Scientist: How does a nanobody grip a surface where hydrophobic side chains lie among acidic and basic ones, across helices and loops? That is the problem posed by this DUF2218 domain-containing protein from Gammaproteobacteria.

The target is: MIATTTVKTATPSKYINRLCKHFAHKVTVQYDDNQGEVIFNVGKGLIAKMADGLIMTAEADTQENLATVIEIMDRHFVRVAWQEELTLSWTKPSV

The starting nanobody is: EVQLVESGGGVVQPGGSLRLSCAASGFAFKKRFVSWVRQAPGKGPEWVSSIGPKTRLELYADSVKGRFTISRDNSKNTLYLQMNSLRPEDTALYYCAKEWVSSFGFPPYSSQGTLVTVSS

Predicted starting complex, target first:
């Protein structure tokens, strides 16, 4: 199960690095300036550079675990990008 | 100061319905992913449902799918849970949360909840 959100920003690499550095203290993370992968007990989070900003992806095997990954990613991204005053609109892909 | 005030709980018979409300203040409710969590007597917290801010992403625990409906009214900063076809195992303290996972765990946050009792 997957949900995604996109963020328009001029500084995607800044936020990839901030978010992934935070998670690296707690869980397994691999990242560079273009993308990051965060491994949680219940699923994984991805954050990647795109044309006009970045995309975040939450992946899990149940709706409960998906909600957990979304809540973790959403809360921590909004905190590291506080100056952006963002609303993160997570969506499931179309079937 | 973040405040979440739940209401609408009560005692109902099996098969009955209740509608819970959560009045939110002190944060940008319309921008946040928000959730209902419940705790039955002697049990740990159980995630029930979540809803996104601008989209209709709605997620439900398997145990409540098809019976419960989460909704929100951003103009009133209010989260709702419509509970239909209630069962005795739905008996719990229900609370809303904007941050129900703390440091990748489950702390309940900032509210007293509203009690739902389903019994004949």
């Amino acid at each position: 199960m997957i949900a995604t959100t996109t963020v328009k920003t001029a500084t995607p690499s800044k936020y990839i690095n901030r978010l992934c550095k935070h998670f690296a203290h707690k869980v397994t993370v691999q990242y560079d300036d273009n993308q990051g992968e965060v491994i949680f007990n219940v699923g994984k989070g991805l954050i990647a550079k795109m044309a006009d900003g970045l995309i975040m992806t939450a992946e899990a095997d149940t709706q409960e675990n998906l909600a957990t990954v979304i809540e973790i990613m959403d809360r921590h991204f909004v905190r590291v990008a506080w100056q952006e005053e963002l609303t993160l609109s997570w969506t499931k892909p179309s079937v | 100061e973040v405040q979440l005030v739940e209401s609408g709980g009560g005692v109902v018979q099996p098969g009955g319905s209740l509608r819970l409300s959560c009045a939110a203040s002190g944060f940008a409710f319309k921008k946040r992913f928000v959730s209902w969590v419940r705790q039955a007597p002697g049990k740990g917290p159980e995630w029930v449902s979540s809803i996104g801010p601008k989209t209709r992403l709605e997620l439900y625990a398997d145990s409540v799918k098809g019976r419960f409906t989460i909704s929100r009214d951003n103009s009133k900063n209010t989260l709702y849970l419509q509970m239909n076809s209630l069962r005795p195992e739905d008996t719990a303290l229900y609370y809303c949360a904007k941050e129900w996972v703390s440091s990748f765990g489950f702390p309940p946050y900032s509210s007293q909840g509203t009690l739902v009792t389903v019994s004949s």

Colleague: All the structures and binding effects we discuss are computed predictions, not measurements. Numbering runs sequentially along each chain, without an antibody scheme. Each design mutates the parent, meaning the best nanobody so far.

Scientist: True or false: K31D with E58T strengthens binding.

Colleague: Binder K31 rests against target T87, and binder E58 grazes target Q63. False; predicted binding gets weaker. The variant has no reliable pose, so contacts cannot explain why.

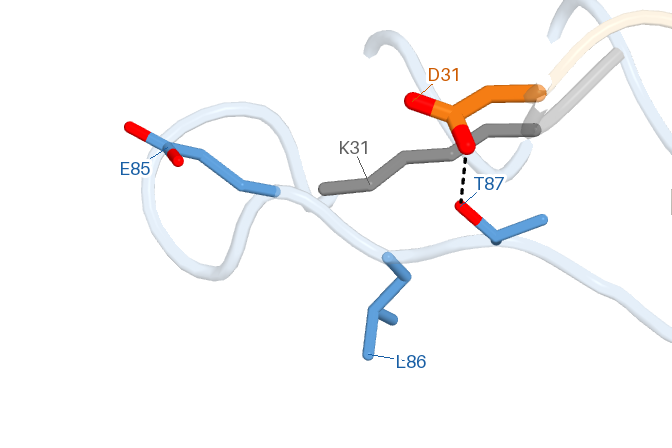
K31D near target E85, L86 and T87, with the old side chain gray, the new one orange and target residues blue. The close-ups each come from a single predicted structure, whose polar contacts are dashed; the discussion ignores those that don't recur across predictions.

Scientist: What is your best estimate for K31D with S103D?

Colleague: K31 again starts against target T87, while binder S103 has no stable contact. The pair strengthens binding, by this estimate, and becomes the parent. D31 keeps the packing and adds a hydrogen bond to T87, plausibly because a carboxylate suits threonine's hydroxyl. That casts suspicion on E58T earlier, although S103D may be contributing here.

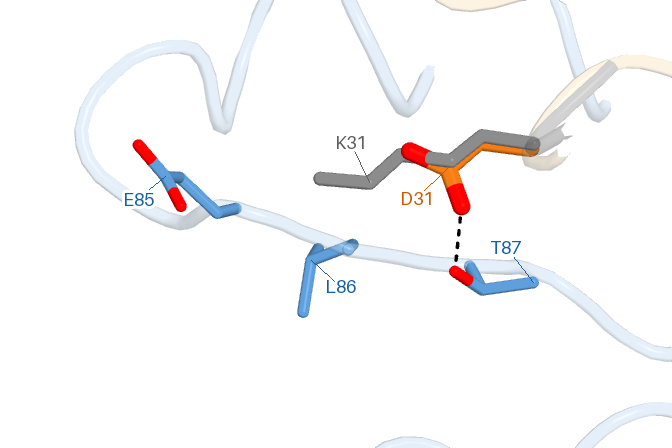
K31D beside target E85, L86 and T87.

Scientist: How does L59I with E99D look for binding?

Colleague: L59 lies against target Q63, L66 and A67. E99 meets target R75 and forms a salt bridge with target R79. Poor; predicted binding deteriorates sharply, with no dependable pose. The shorter acid may not reach the arginine, or isoleucine's earlier branch may fit the helix badly.

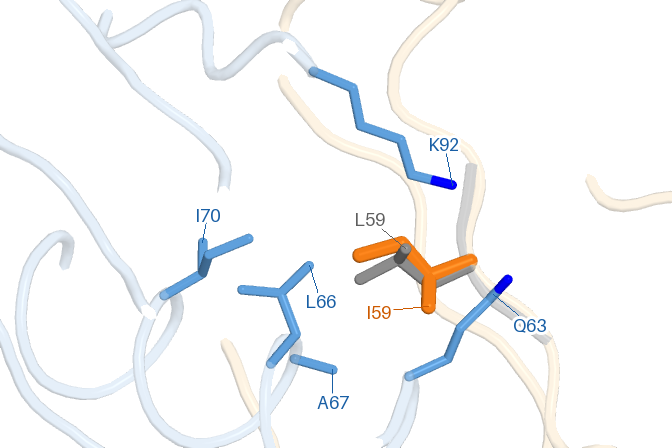
L59I on the parent's pose, near target Q63, L66 and A67.

Scientist: What happens to binding with E99W and D103W?

Colleague: E99 engages those same two arginines, while binder D103 has no regular partner. Binding likely goes far down, and no clear pose emerges. Losing two acids and accommodating two large rings could each be costly.

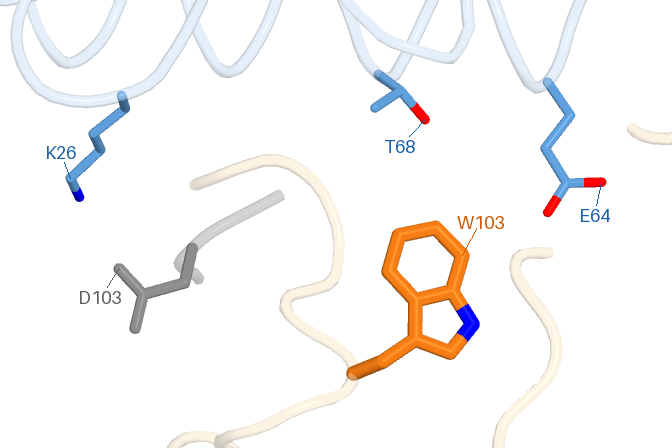
D103W on the parent's pose, near target K26, E64 and T68.

Scientist: Is binding diminished with K30T and F33R?

Colleague: K30 makes no lasting contact, but F33 covers target A67, I70 and E71. Yes, greatly diminished in the prediction, and the pose is uncertain. I suspect arginine's charge suits that partly hydrophobic patch poorly, though the two mutations are not separated.

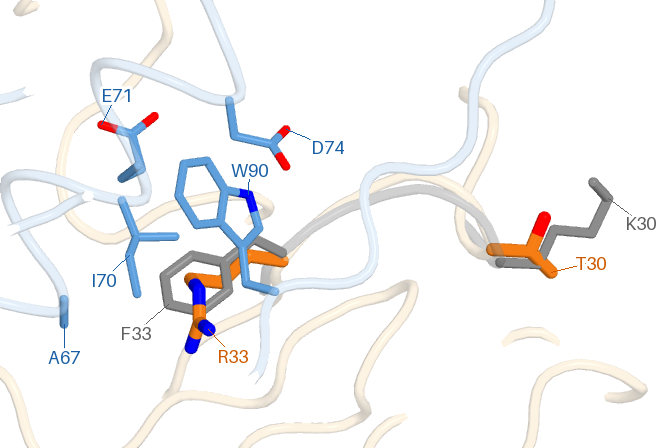
F33R and K30T on the parent's pose, with target A67, I70, E71 and D74.

Scientist: Can I order K54D with F106L without worrying about losing binding?

Colleague: K54 only brushes target T87 and S89, and F106 has no consistent contact. Yes, predicted binding improves greatly, making this the parent. D54 hydrogen-bonds to S89, while L106 nestles against target R75 and R79, with a backbone hydrogen bond to R75. These gains apparently outweigh two losses at target E71: packing from binder F33 and a backbone hydrogen bond with binder V101. Either mutation could be responsible.

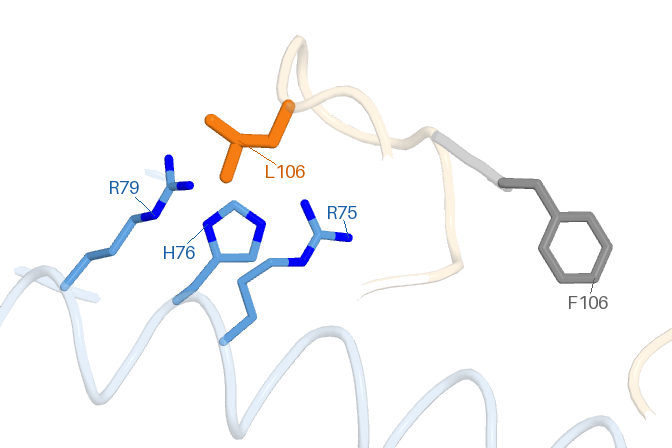
F106L near target R75, H76 and R79, with the old binder overlaid on the new pose.

Scientist: True or false: P53R with F104Y strengthens binding.

Colleague: P53 sits against target T87, and F104 against target F23, K26, V27, F40 and I72. True, modelled binding improves, and both mutations carry forward. R53 stretches along target T87, L88 and S89 and hydrogen-bonds to S89, while binder D31 and D54 lose their hydrogen bonds to that loop. Y104 merely skims K26 and V27. Arginine's longer reach may compensate, but the contacts do not fully explain the gain.

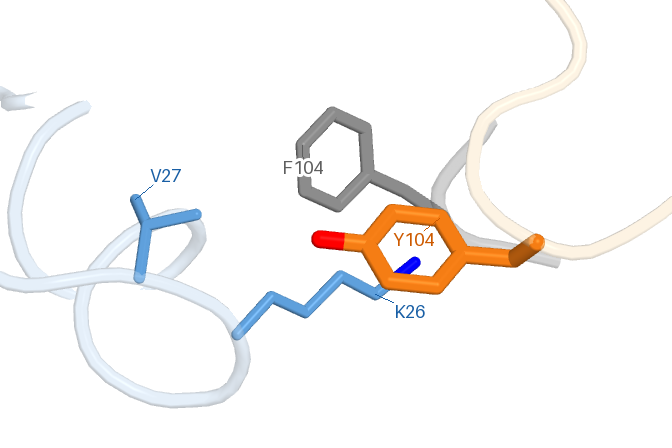
F104Y near target K26 and V27, with the old binder overlaid on the new pose.

Scientist: Would you estimate that L59I with V101Y strengthens, weakens or preserves binding?

Colleague: L59 contacts target Q63, L66 and A67. V101 fits against target T68, E71 and I72, with a backbone hydrogen bond to target R75. Weakens it greatly, by this estimate, leaving no trustworthy pose. Tyrosine may be too large, but L59I also appears in an earlier losing design.

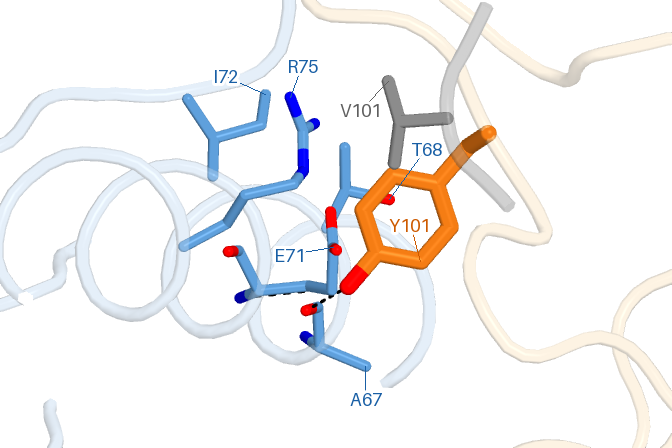
V101Y among target T68, E71, I72 and R75.

Scientist: How does R56G with V101W look?

Colleague: R56 leans on target T91, and V101 holds the helix as just described. Poor; computed binding falls steeply. G56 has no stable contact, W101 retains only target T68, and binder W100 loses target A67. Bulk at 101 may disturb the close fit, while glycine removes a side chain from the loop contact.

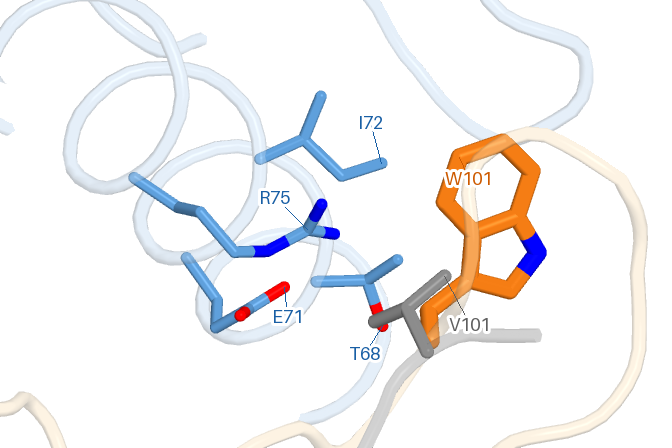
V101W among target T68, E71, I72 and R75.

Scientist: What happens with D103M and Y104W?

Colleague: D103 has no settled partner, and Y104 lightly touches target K26 and V27. Binding likely drops a long way. Yet W104 packs against target F23, F40 and I72, and M103 grazes I72. Binder R53 loses its hydrogen bond to target S89, so filling the hydrophobic patch may compromise the fit elsewhere. Removing the acid could also matter.

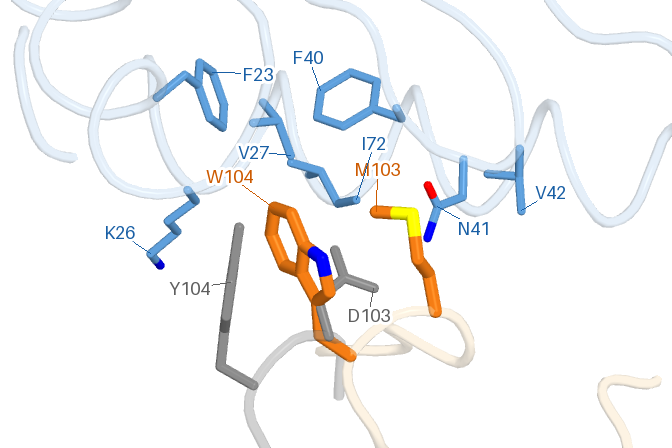
Y104W and D103M near target F23, F40 and I72, with the old binder overlaid on the new pose.

Scientist: Is binding diminished with E99Y and V101K?

Colleague: E99 engages target R75 and R79, and V101 meets target T68, E71, I72 and R75. Yes, predicted binding is much diminished. Y99 keeps R75 and hydrogen-bonds to target D74, but K101 scarcely reaches E71 and R75. The R79 salt bridge disappears, as does the one between binder R32 and D74, and binder W100 loses target A67 and E71. Removing an acid and adding a base near target arginines is probably unfavorable.

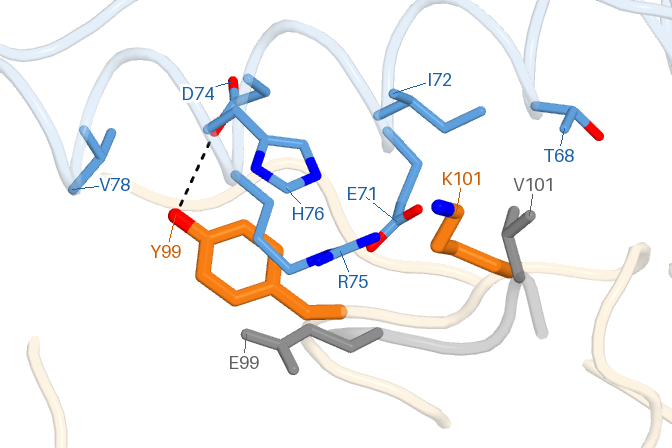
V101K and E99Y with target E71, D74 and R75.

Scientist: Can I order R32H with F33L and expect to keep binding?

Colleague: R32 forms that salt bridge with target D74, and F33 now covers target A67, I70, E71 and D74. No, binding likely drops severely. H32 makes no lasting contact, and L33 just brushes I70. Binder R53 switches to a salt bridge with D74 and a hydrogen bond to the backbone of target L88. Binder D54 takes over its hydrogen bond to target S89, and binder D31 and R53 both leave target T87. This rearrangement seemingly cannot replace what the smaller side chains give up.

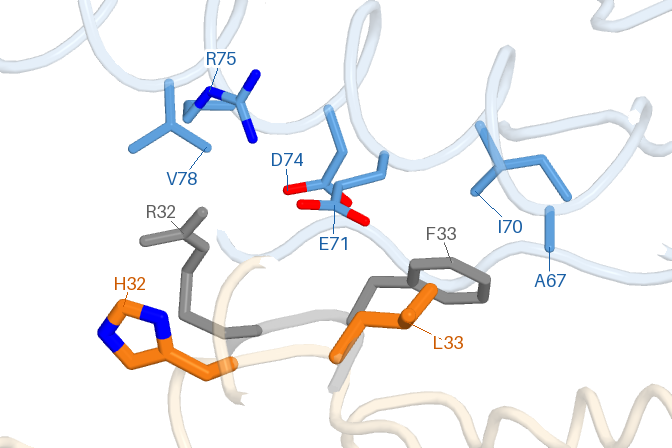
F33L and R32H with target A67, I70, E71 and D74.

Scientist: True or false: R56A with E58G strengthens binding.

Colleague: R56 rests on target T91, and E58 skims target Q63. False; predicted binding gets much weaker, without a reliable pose. Lost packing or glycine's flexibility could explain it. Both designs that replace E58 fare worse, hinting at a role beyond its faint contact.

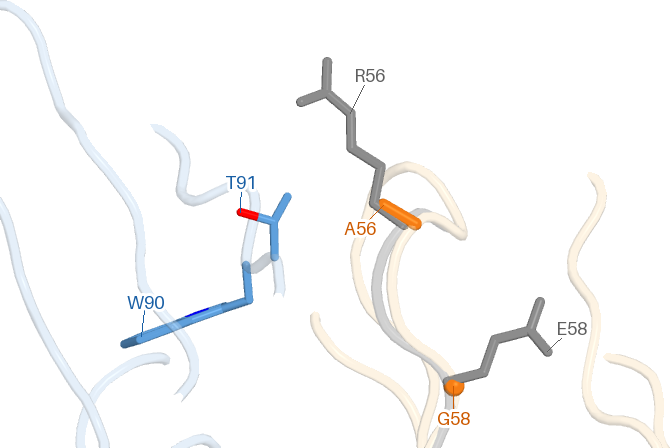
R56A and E58G on the parent's pose, with target W90 and T91.

Scientist: What is your estimate for R56I with E99N?

Colleague: R56 touches target T91, and E99 touches target R75 and R79. The pair weakens binding, by this estimate. I56 keeps T91 and N99 keeps R75, but the R79 salt bridge is gone. Losing that charge pairing is the simplest explanation, though R56I may share the cost.

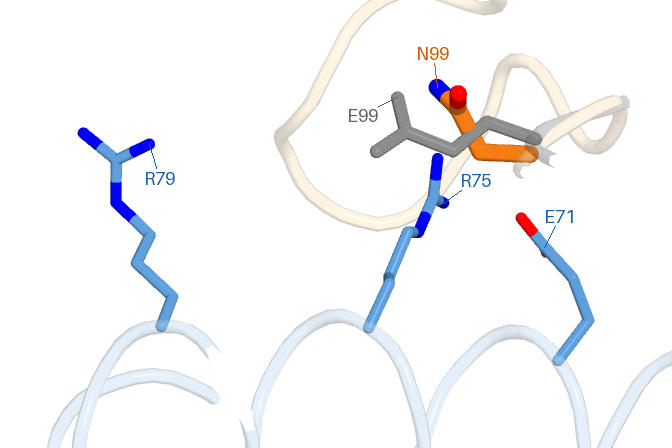
E99N near target E71, R75 and R79.

Scientist: How does D103K with Y104I look?

Colleague: D103 lacks a stable contact, and Y104 only grazes target K26 and V27. Poor; modelled binding deteriorates greatly. Neither new residue holds the target. Binder D54 regains its hydrogen bond to target S89, but binder W100 and V101 lose target E71, and V101 also loses target T68. Positions 103 and 104 may help arrange their loop for binding.

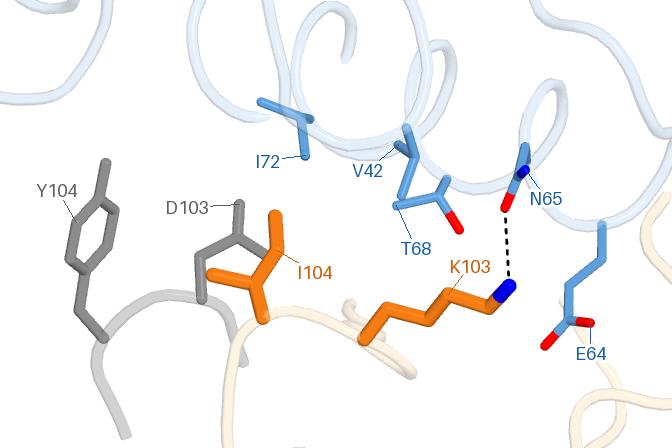
Y104I and D103K with target E64, T68 and I72, with the old binder overlaid on the new pose.

Scientist: What happens with L59V and W100M?

Colleague: L59 lies on target Q63, L66 and A67, and W100 on target A67, T68 and E71. Binding likely goes far down, with no convincing pose. Both replacements are smaller and may leave the helix poorly covered.

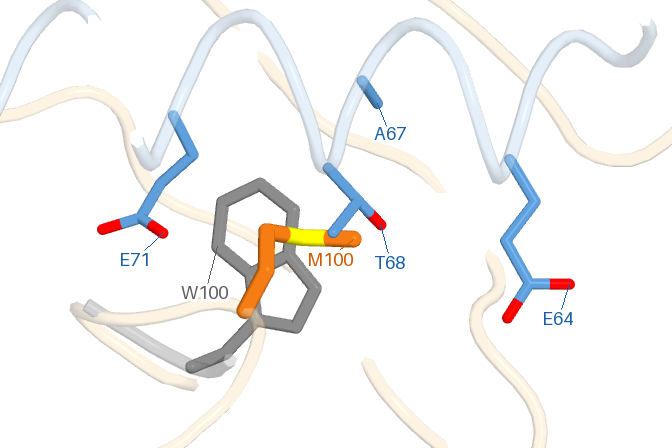
W100M near target E64, A67, T68 and E71.

Scientist: Which design comes out best overall?

Colleague: The one carrying K31D, P53R, K54D, S103D, F104Y and F106L. It is predicted to bind far better than the start, with a confidently modelled interface.

Its sequence is: EVQLVESGGGVVQPGGSLRLSCAASGFAFKDRFVSWVRQAPGKGPEWVSSIGRDTRLELYADSVKGRFTISRDNSKNTLYLQMNSLRPEDTALYYCAKEWVSDYGLPPYSSQGTLVTVSS

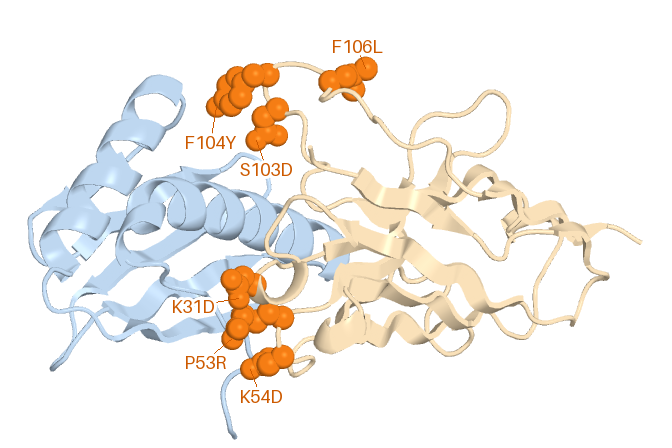
The final complex, with the target pale blue, the binder pale orange and side chains that differ from the start as orange spheres.

Scientist: So what does this target want from a binder?

Colleague: The predictions favor close packing along the target helix from Q63 to R75, using aromatic binder residues F33, W47 and W100, leucine at 59 and a compact valine at 101. They also favor matched charges with enough reach: binder R32 against target D74, and binder E99 against target R79. Binder D31, R53, R56 and L57 cover the target loop from T87 to K92. Binder D54 and L106 arrive with a large predicted gain, but their early contacts are not among the final ones.

The predictions argue against bulk or positive charge at binder position 101, replacing E99, shrinking the side chains on the helix, and treating E58, D103 or Y104 as expendable because they touch little. Since every mutation comes paired with another, these preferences for single positions remain inferences.